# Minibinder mutations against a Verrucomicrobiota SET domain-containing protein-lysine N-methyltransferase

Target sequence: MSKIQKWTAEDFEIRTSTIEGAGMGLFARHAIGKEDTIGYYTGEVITEKEFHDPNRPFSAYVMWVTKDHILVGEGPKANYTRYINHDDEPNAFLVVSSRWKTARFQALRDIEPGEEILFDYGEDYWE

Starting binder: MEELKKLVKKMFDAAVEAAIIAIEKVKEKAEDEKTKKVLKELDEILKEIIEGYYHLSKMSGKGYKSFAKKFLQYLEKQFVKIPELLELVQ

Predicted structure:
């Protein structure tokens, strides 16, 4: 089972990010190969209308797949990928599929043990 | 978009300053359970403000506008809550 054997939460360490102001970050415990899928972003699925509901609490941890499929990386539905922070010199990138309603992180290059996983948005993500 | 980014930055800076000032004032009070609880709440507010701004600053286009509106509403609520927390230990 390649998904189980590839990467799980146990393959990463959560600790203070190397990026000031980002909070916690996600660090590799093992070498990760270029193009490996690091993980899929998970969480409560909400719509844009629900996101703007004034009674809905604020969260900095959201991933936009489509206007009607926004993943909120809070609570028990979230996984380790919520801790992956953005940087201008990334070692990973975000791949979004509106067809499959997924957002996944993929290694941009080989990642050494101890490195913080840092992503950049794909050029088309915000369009 | 530049006007929205300037407003967000202005509100963020003001919120961080308000939270830090409140924390310093509460630290001058007697060290009891009420003061400890208020400090914990203020610290959590400050962290959320900082992390919220960090994540917003990495967004663009419609994502930025949507999140900025939510973040500004959140900051407005904190400008009310921070003084209320201060009054609890006065």
């Amino acid at each position: 089972m390649s998904k189980i054997q590839k990467w799980t939460a146990e393959d990463f360490e959560i600790r203070t990010s190397t990026i000031e102001g980002a909070g916690m970050g996600l660090f590799a415990r093992h070498a990760i190969g270029k193009e490996d899928t690091i993980g899929y972003y998970t969480g409560e699925v909400i719509t844009e209308k629900e996101f703007h509901d004034p009674n809905r609490p604020f969260s900095a941890y959201v991933m936009w797949v489509t206007k009607d499929h926004i993943l909120v990386g809070e609570g028990p539905k979230a996984n380790y990928t919520r801790y992956i922070n953005h940087d201008d010199e990334p070692n990973a990138f975000l791949v979004v599929s509106s067809r499959w309603k997924t957002a996944r992180f993929q290694a941009l290059r080989d990642i050494e043990p101890g490195e913080e996983i840092l992503f950049d948005y794909g050029e088309d993500y915000w369009e | 978009m530049e006007e929205l980014k300037k407003l967000v930055k202005k509100m963020f800076d003001a919120a961080v300053e308000a939270a830090i000032i409140a924390i310093e004032k509460v630290k001058e009070k007697a060290e009891d359970e009420k003061t400890k609880k208020v400090l914990k709440e203020l610290d959590e507010i400050l962290k959320e403000i900082i992390e919220g701004y960090y994540h917003l600053s990495k967004m663009s286009g419609k994502g930025y506008k949507s999140f900025a509106k939510k973040f500004l509403q959140y900051l407005e609520k904190q400008f009310v809550k921070i003084p209320e927390l201060l009054e609890l230990v006065q």

All structures and effects described here are unverified predictions, computed rather than measured.

## Helix 2 and the target loops

Trial 1 made G52->M in binder helix 2, where the glycine only grazed target F58 and A60. The variant was predicted to associate far less readily than the starting design. No reliable bound pose emerged, suggesting that there was little room for a long side chain.

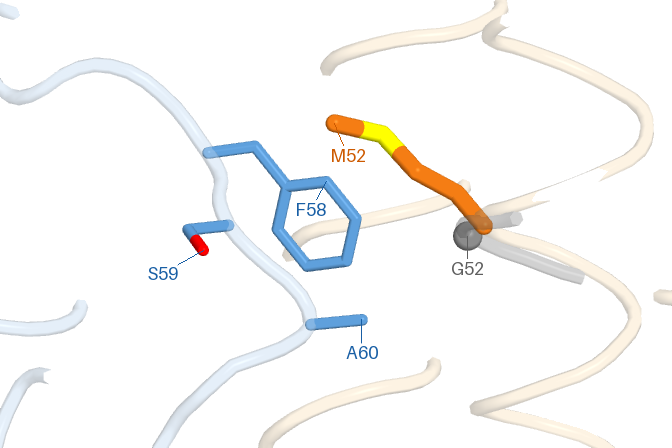
G52->M near target F58, S59 and A60, with the old side chain gray, the new one orange and target residues blue. Each close-up shows one of several predicted models, with close polar atoms joined by dashes; the text goes by what most predictions agree on, which may be fewer bonds.

Trial 2 made E48->M, one turn earlier, where the glutamate lay against target F58. Modelled in complex, this variant was seemingly a stronger binder, and it became the incumbent. Methionine kept the contact and also reached target A60. A flexible, nonpolar side chain probably suited this ring and methyl group better than a carboxylate did.

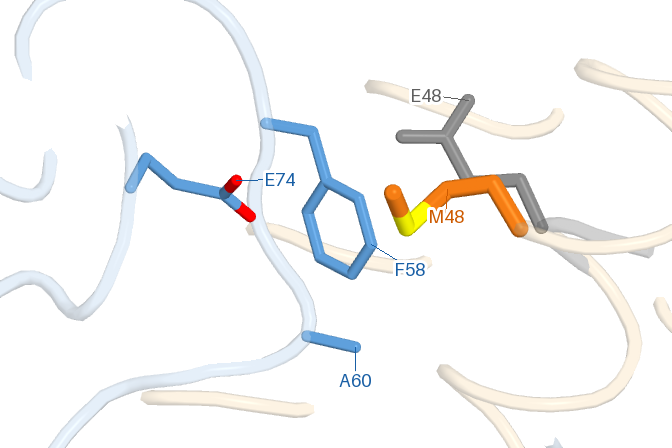
E48->M with target F58, A60 and E74.

Trial 3 repeated G52->M on the new incumbent, whose glycine still lightly brushed target F58 and A60. After this mutation, the binder was expected to bind far more loosely. Again no pose could be trusted, consistent with crowding where the helix passed close to the target.

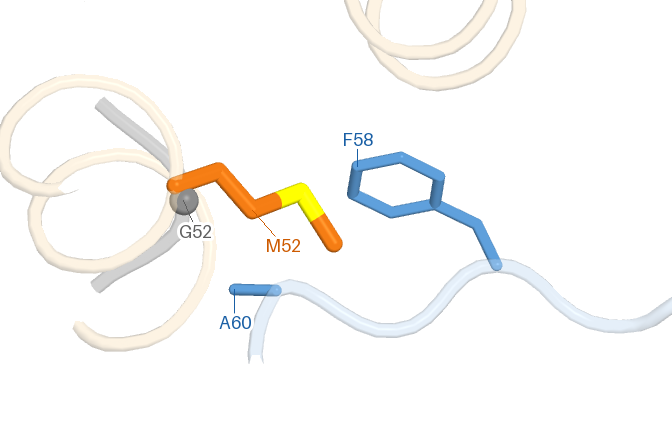
G52->M with target F58 and A60.

Trial 4 made E51->Q + K58->R. Binder E51 had touched target G23 and hydrogen-bonded to target Y61, while K58 rested on target H86. With both mutations, the binder appeared in the model to bind less tightly. Arginine added a hydrogen bond to H86, but glutamine only skimmed the target, and binder H55 lost contact with Y61. Losing the bond to Y61 may have outweighed the gain, although the mutations were not tested separately.

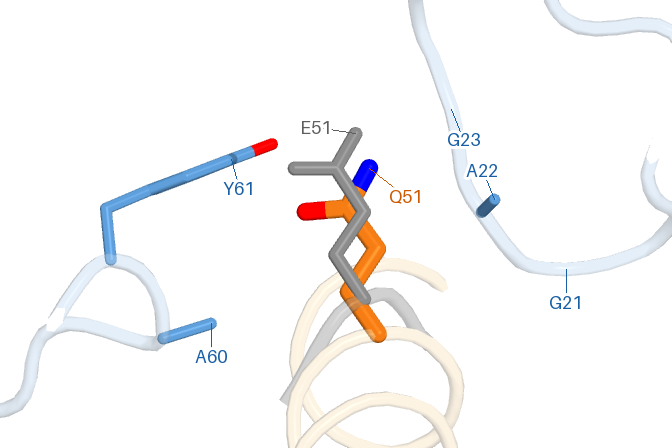
E51->Q with target G21, A22, G23, A60 and Y61.

## Helix 3 and the end of helix 2

Trial 5 made F71->H + Y74->F in helix 3, where both original rings leaned on target F58. The variant was predicted to associate less readily than the incumbent. The new rings still met that residue, but binder M48 and F67 no longer did, and binder M59 left target W126. The pair may have shifted the packing around target F58, with neither mutation's share resolved.

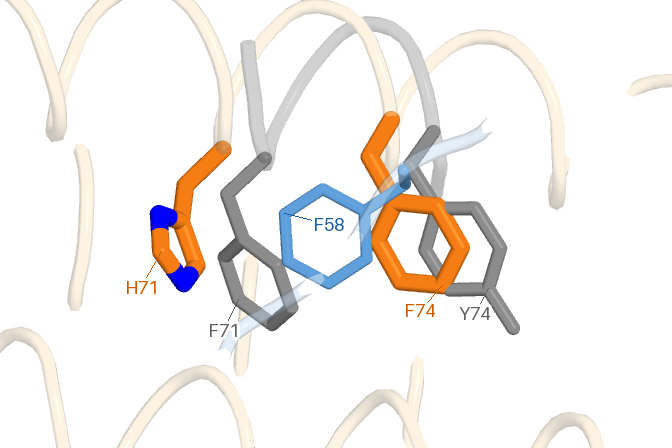
F71->H + Y74->F with target F58.

Trial 6 made F67->Y, altering a ring nestled among target F51, F58, A60 and W64. The modelled variant was seemingly a weaker binder. Tyrosine formed a hydrogen bond to the backbone of target S59 but lost W64. Accommodating a hydroxyl in this largely nonpolar pocket probably displaced the ring.

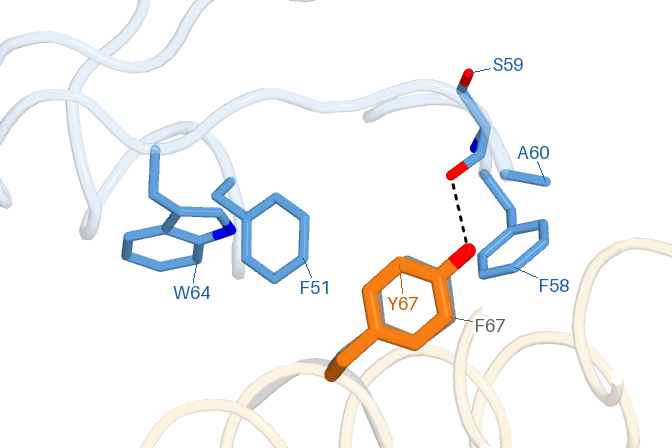
F67->Y with target F51, F58, S59, A60 and W64.

Trial 7 made K58->F at the end of helix 2, where the lysine lay on target H86. After this mutation, the binder was expected to bind tighter, and it replaced the incumbent. Phenylalanine retained the H86 contact, and binder M48 gained one with target S59. A flat, rigid ring plausibly covered the histidine better than a mobile, charged chain.

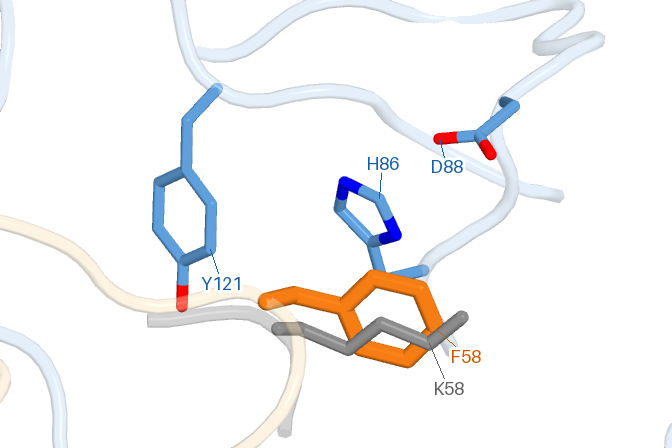
Binder K58->F with target H86, D88 and Y121.

Trial 8 made Q73->R in helix 3, where the glutamine made only glancing contact with target H52. With arginine, the binder appeared in the model to bind about as tightly, and the incumbent was retained. The new side chain found no stable partner, suggesting that this position lay outside the working interface.

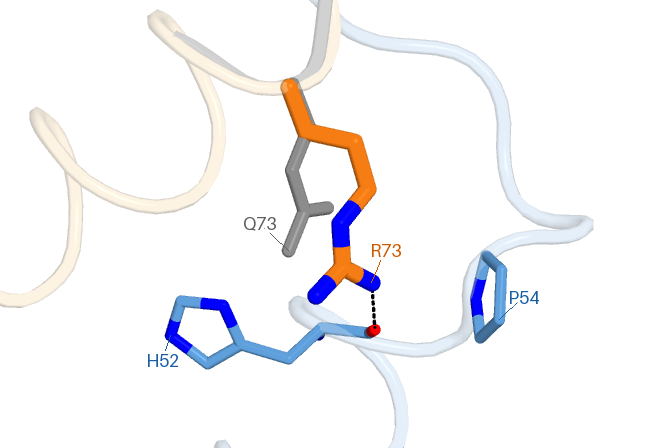
Q73->R with target H52 and P54.

Trial 9 made F67->E, replacing a ring that now contacted target F58, A60, V62 and W64. The variant was predicted to associate far less readily. Glutamate touched target F51, V62 and W64 and hydrogen-bonded to the tryptophan, but gave up F58 and A60. Binder M48 lost target S59 and A60, M59 moved from target W126 to Y121, and binder S66 met W64. Burying a charge in place of an aromatic ring was the likely cost.

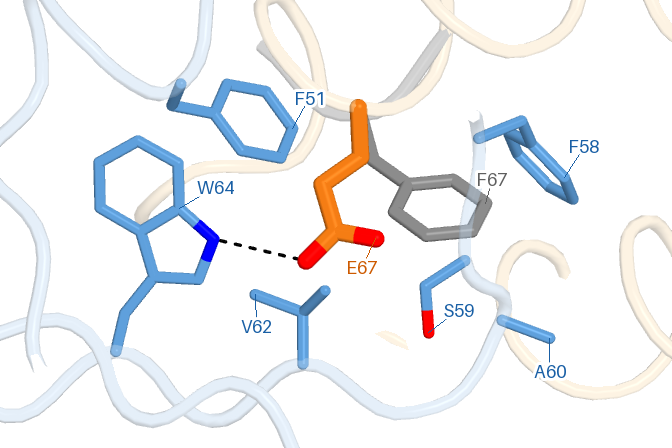
F67->E with target F51, F58, S59, A60, V62 and W64.

Trial 10 made K70->Y. The lysine had run alongside target F51, H52 and F58 and hydrogen-bonded to the backbone of target F51, D53 and R56. The modelled variant was seemingly a much weaker binder. Tyrosine kept the packing against F51 and F58 but exchanged those bonds for a bond to the target S59 backbone, while binder M48 lost S59. A single hydroxyl probably could not replace an ammonium group held among backbone carbonyls.

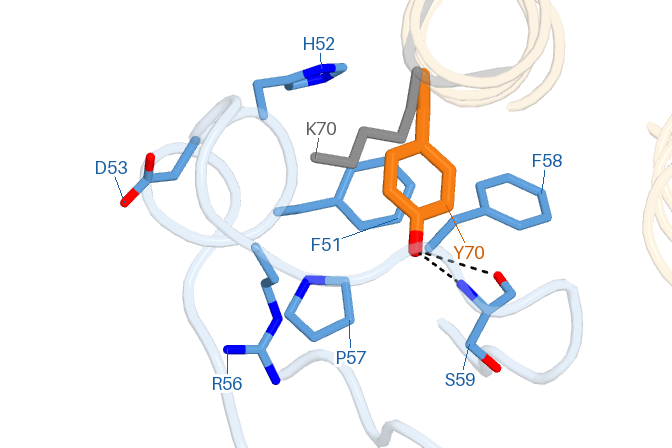
K70->Y with target F51, H52, D53, R56, P57, F58 and S59.

## The helix faces and the target's terminal loop

Trial 11 made G52->D + F67->Y. The glycine had skirted target F58 and A60, and the phenylalanine had packed against those residues, V62 and W64. After these mutations, the binder was expected to bind far more loosely. No dependable pose was obtained. F67->Y had already been unfavorable alone, and aspartate may have added both crowding and a poorly solvated charge.

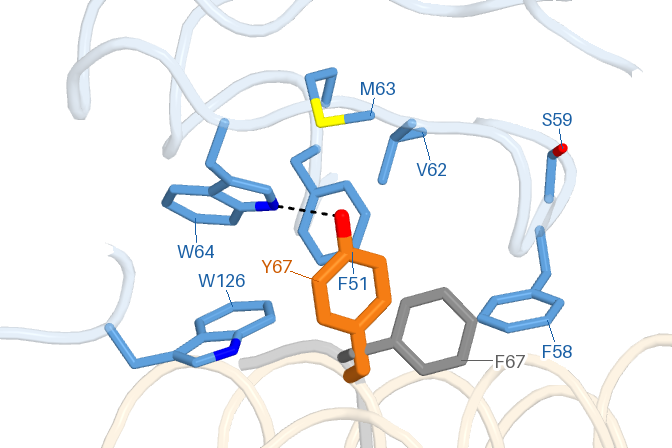
F67->Y with target F51, F58, S59, V62, M63, W64 and W126.

Trial 12 made E51->I, where the glutamate lay against target A22 and G23 and hydrogen-bonded to target Y61. With isoleucine, the binder appeared in the model to bind far less tightly. Its placement on the target was uncertain. Isoleucine cannot accept the tyrosine's hydrogen bond, and its branched shape may also have fitted poorly against the loop.

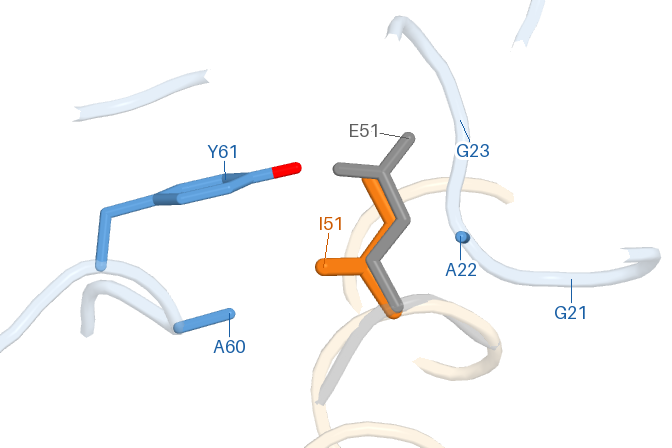
E51->I, laid onto the earlier design's pose, with target G21, A22, G23, A60 and Y61.

Trial 13 made Y54->L in helix 2. The tyrosine had spanned target I19, G21, A22 and N85 and hydrogen-bonded to the backbone of target H86. The variant was predicted to associate less readily. Leucine touched only H86, binder I50 lost target G21, and binder E51 lost target G23 and Y61. Binder K47 instead bonded to Y61 and the A22 backbone. Without the long ring and its hydroxyl, the helix apparently settled differently.

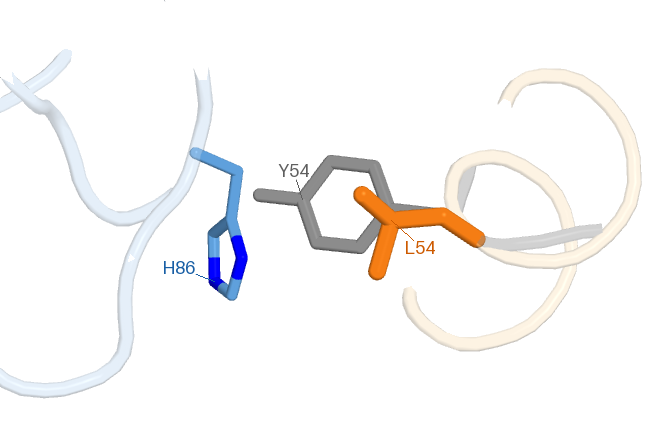
Y54->L with target H86, the old binder laid onto the new pose.

Trial 14 made E51->M + K70->Y. The glutamate had contacted target A22, G23 and Y61, and the lysine had bonded to the backbone of target F51, D53 and R56. The modelled variant was seemingly a much weaker binder. Methionine packed against target A22, A60 and Y61 without a hydrogen bond, and tyrosine again bonded to the target S59 backbone. Binder H55 traded Y61 for a bond to the A60 backbone, while binder S66 lost target E48 and F67 lost target V62. K70->Y had been costly alone and could account for much of the decline.

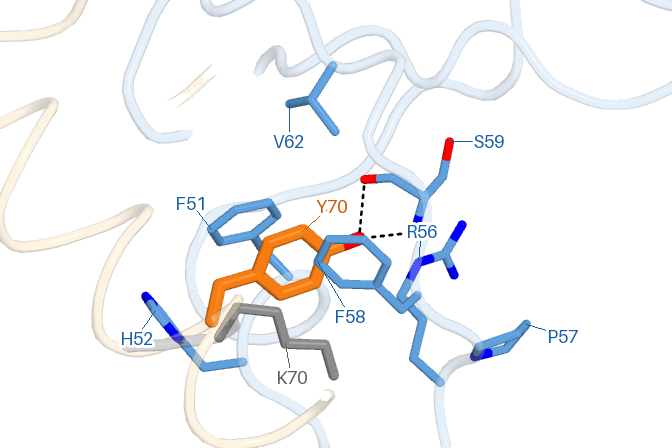
K70->Y with target F51, H52, R56, P57, F58, S59 and V62.

Trial 15 made K47->S + K62->W. Binder K47 had no persistent target contact, and K62, at the start of helix 3, only brushed target W126. After these mutations, the binder was expected to bind tighter, and both were carried into the new incumbent. Serine remained without a steady partner, whereas tryptophan packed against target W64, K67 and W126 and hydrogen-bonded to the W126 backbone. Binder Y54 and H55 gained packing on target H86, with H55 also bonding to it. The indole's broad surface offered a plausible explanation, but neither mutation was tested alone.

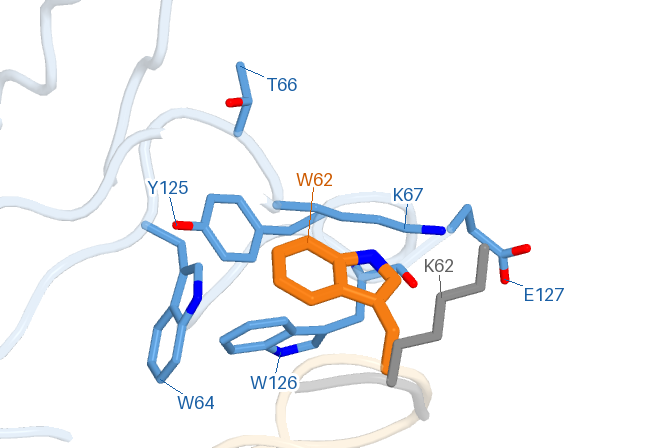
K62->W with target W64, T66, K67, Y125, W126 and E127.

Trial 16 made E51->M alone, where the glutamate still touched target A22 and G23 and bonded to target Y61. With methionine, the binder appeared in the model to bind less tightly. The new side chain met target A22 and A60, while binder Y54 lost target G21 and H55 lost Y61. Every replacement at this position had failed to keep the hydrogen bond to Y61, pointing to a need for the carboxylate.

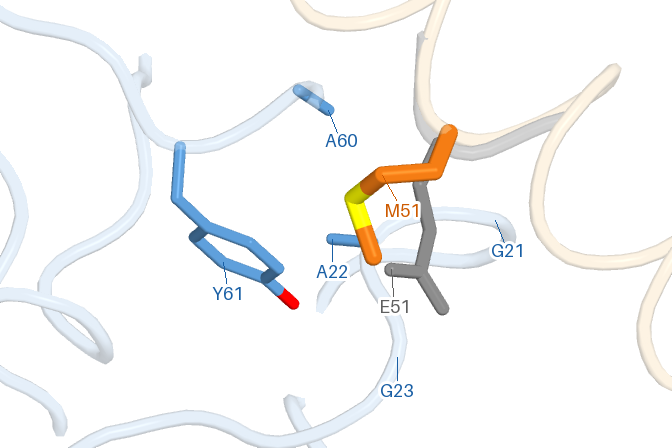
E51->M with target G21, A22, G23, A60 and Y61.

Trial 17 returned to F67->Y, with the phenylalanine seated against target F58, A60, V62 and W64. The variant was predicted to associate less readily, so the incumbent stood. Tyrosine kept the other contacts but now met A60 through a backbone hydrogen bond. Binder M48 lost target S59 and A60, and binder F58 lost target Y121. Satisfying the hydroxyl again seemed to disturb the packing.

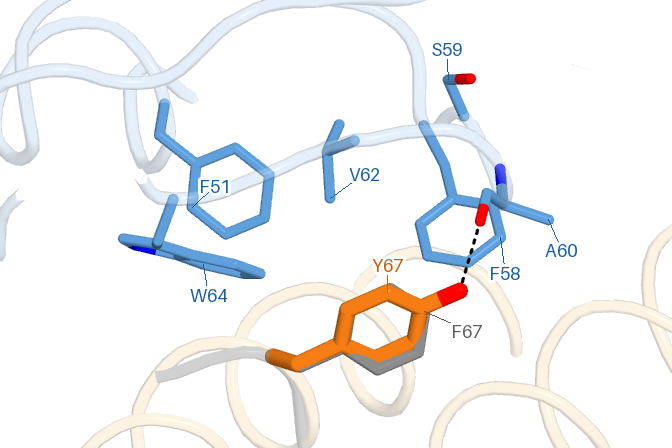
F67->Y with target F51, F58, S59, A60, V62 and W64.

## The whole interface

The best design came from trial 15 and carried K47->S + E48->M + K58->F + K62->W. It was predicted to bind far more strongly than the starting design, with a confidently modelled interface.

Final binder: MEELKKLVKKMFDAAVEAAIIAIEKVKEKAEDEKTKKVLKELDEILSMIIEGYYHLSFMSGWGYKSFAKKFLQYLEKQFVKIPELLELVQ

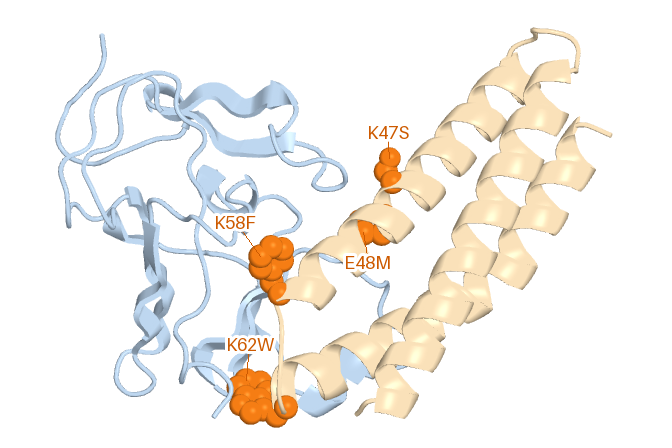
The final complex, with the target pale blue, the binder pale orange and side chains that differ from the start as orange spheres.

The predictions favored nonpolar packing around target F58 and A60, supplied by methionine at binder position 48 and phenylalanine at 67, with F71 and Y74 retained alongside. They also favored phenylalanine at binder position 58, which finally contacted target H86, D87 and Y121. Tryptophan at 62 lay against target W64 and W126, although it was assessed only together with S47.

Among polar contacts, the predictions favored keeping binder E51 for target Y61, Y54 for the target's I19–A22 loop and H86 backbone, and K70 for the backbone of target F51, D53 and R56. They disfavored enlarging binder G52, placing a hydroxyl or charge at binder position 67, and trading these polar anchors for greasier side chains. New hydrogen bonds did not appear to compensate when established packing or bonds were lost.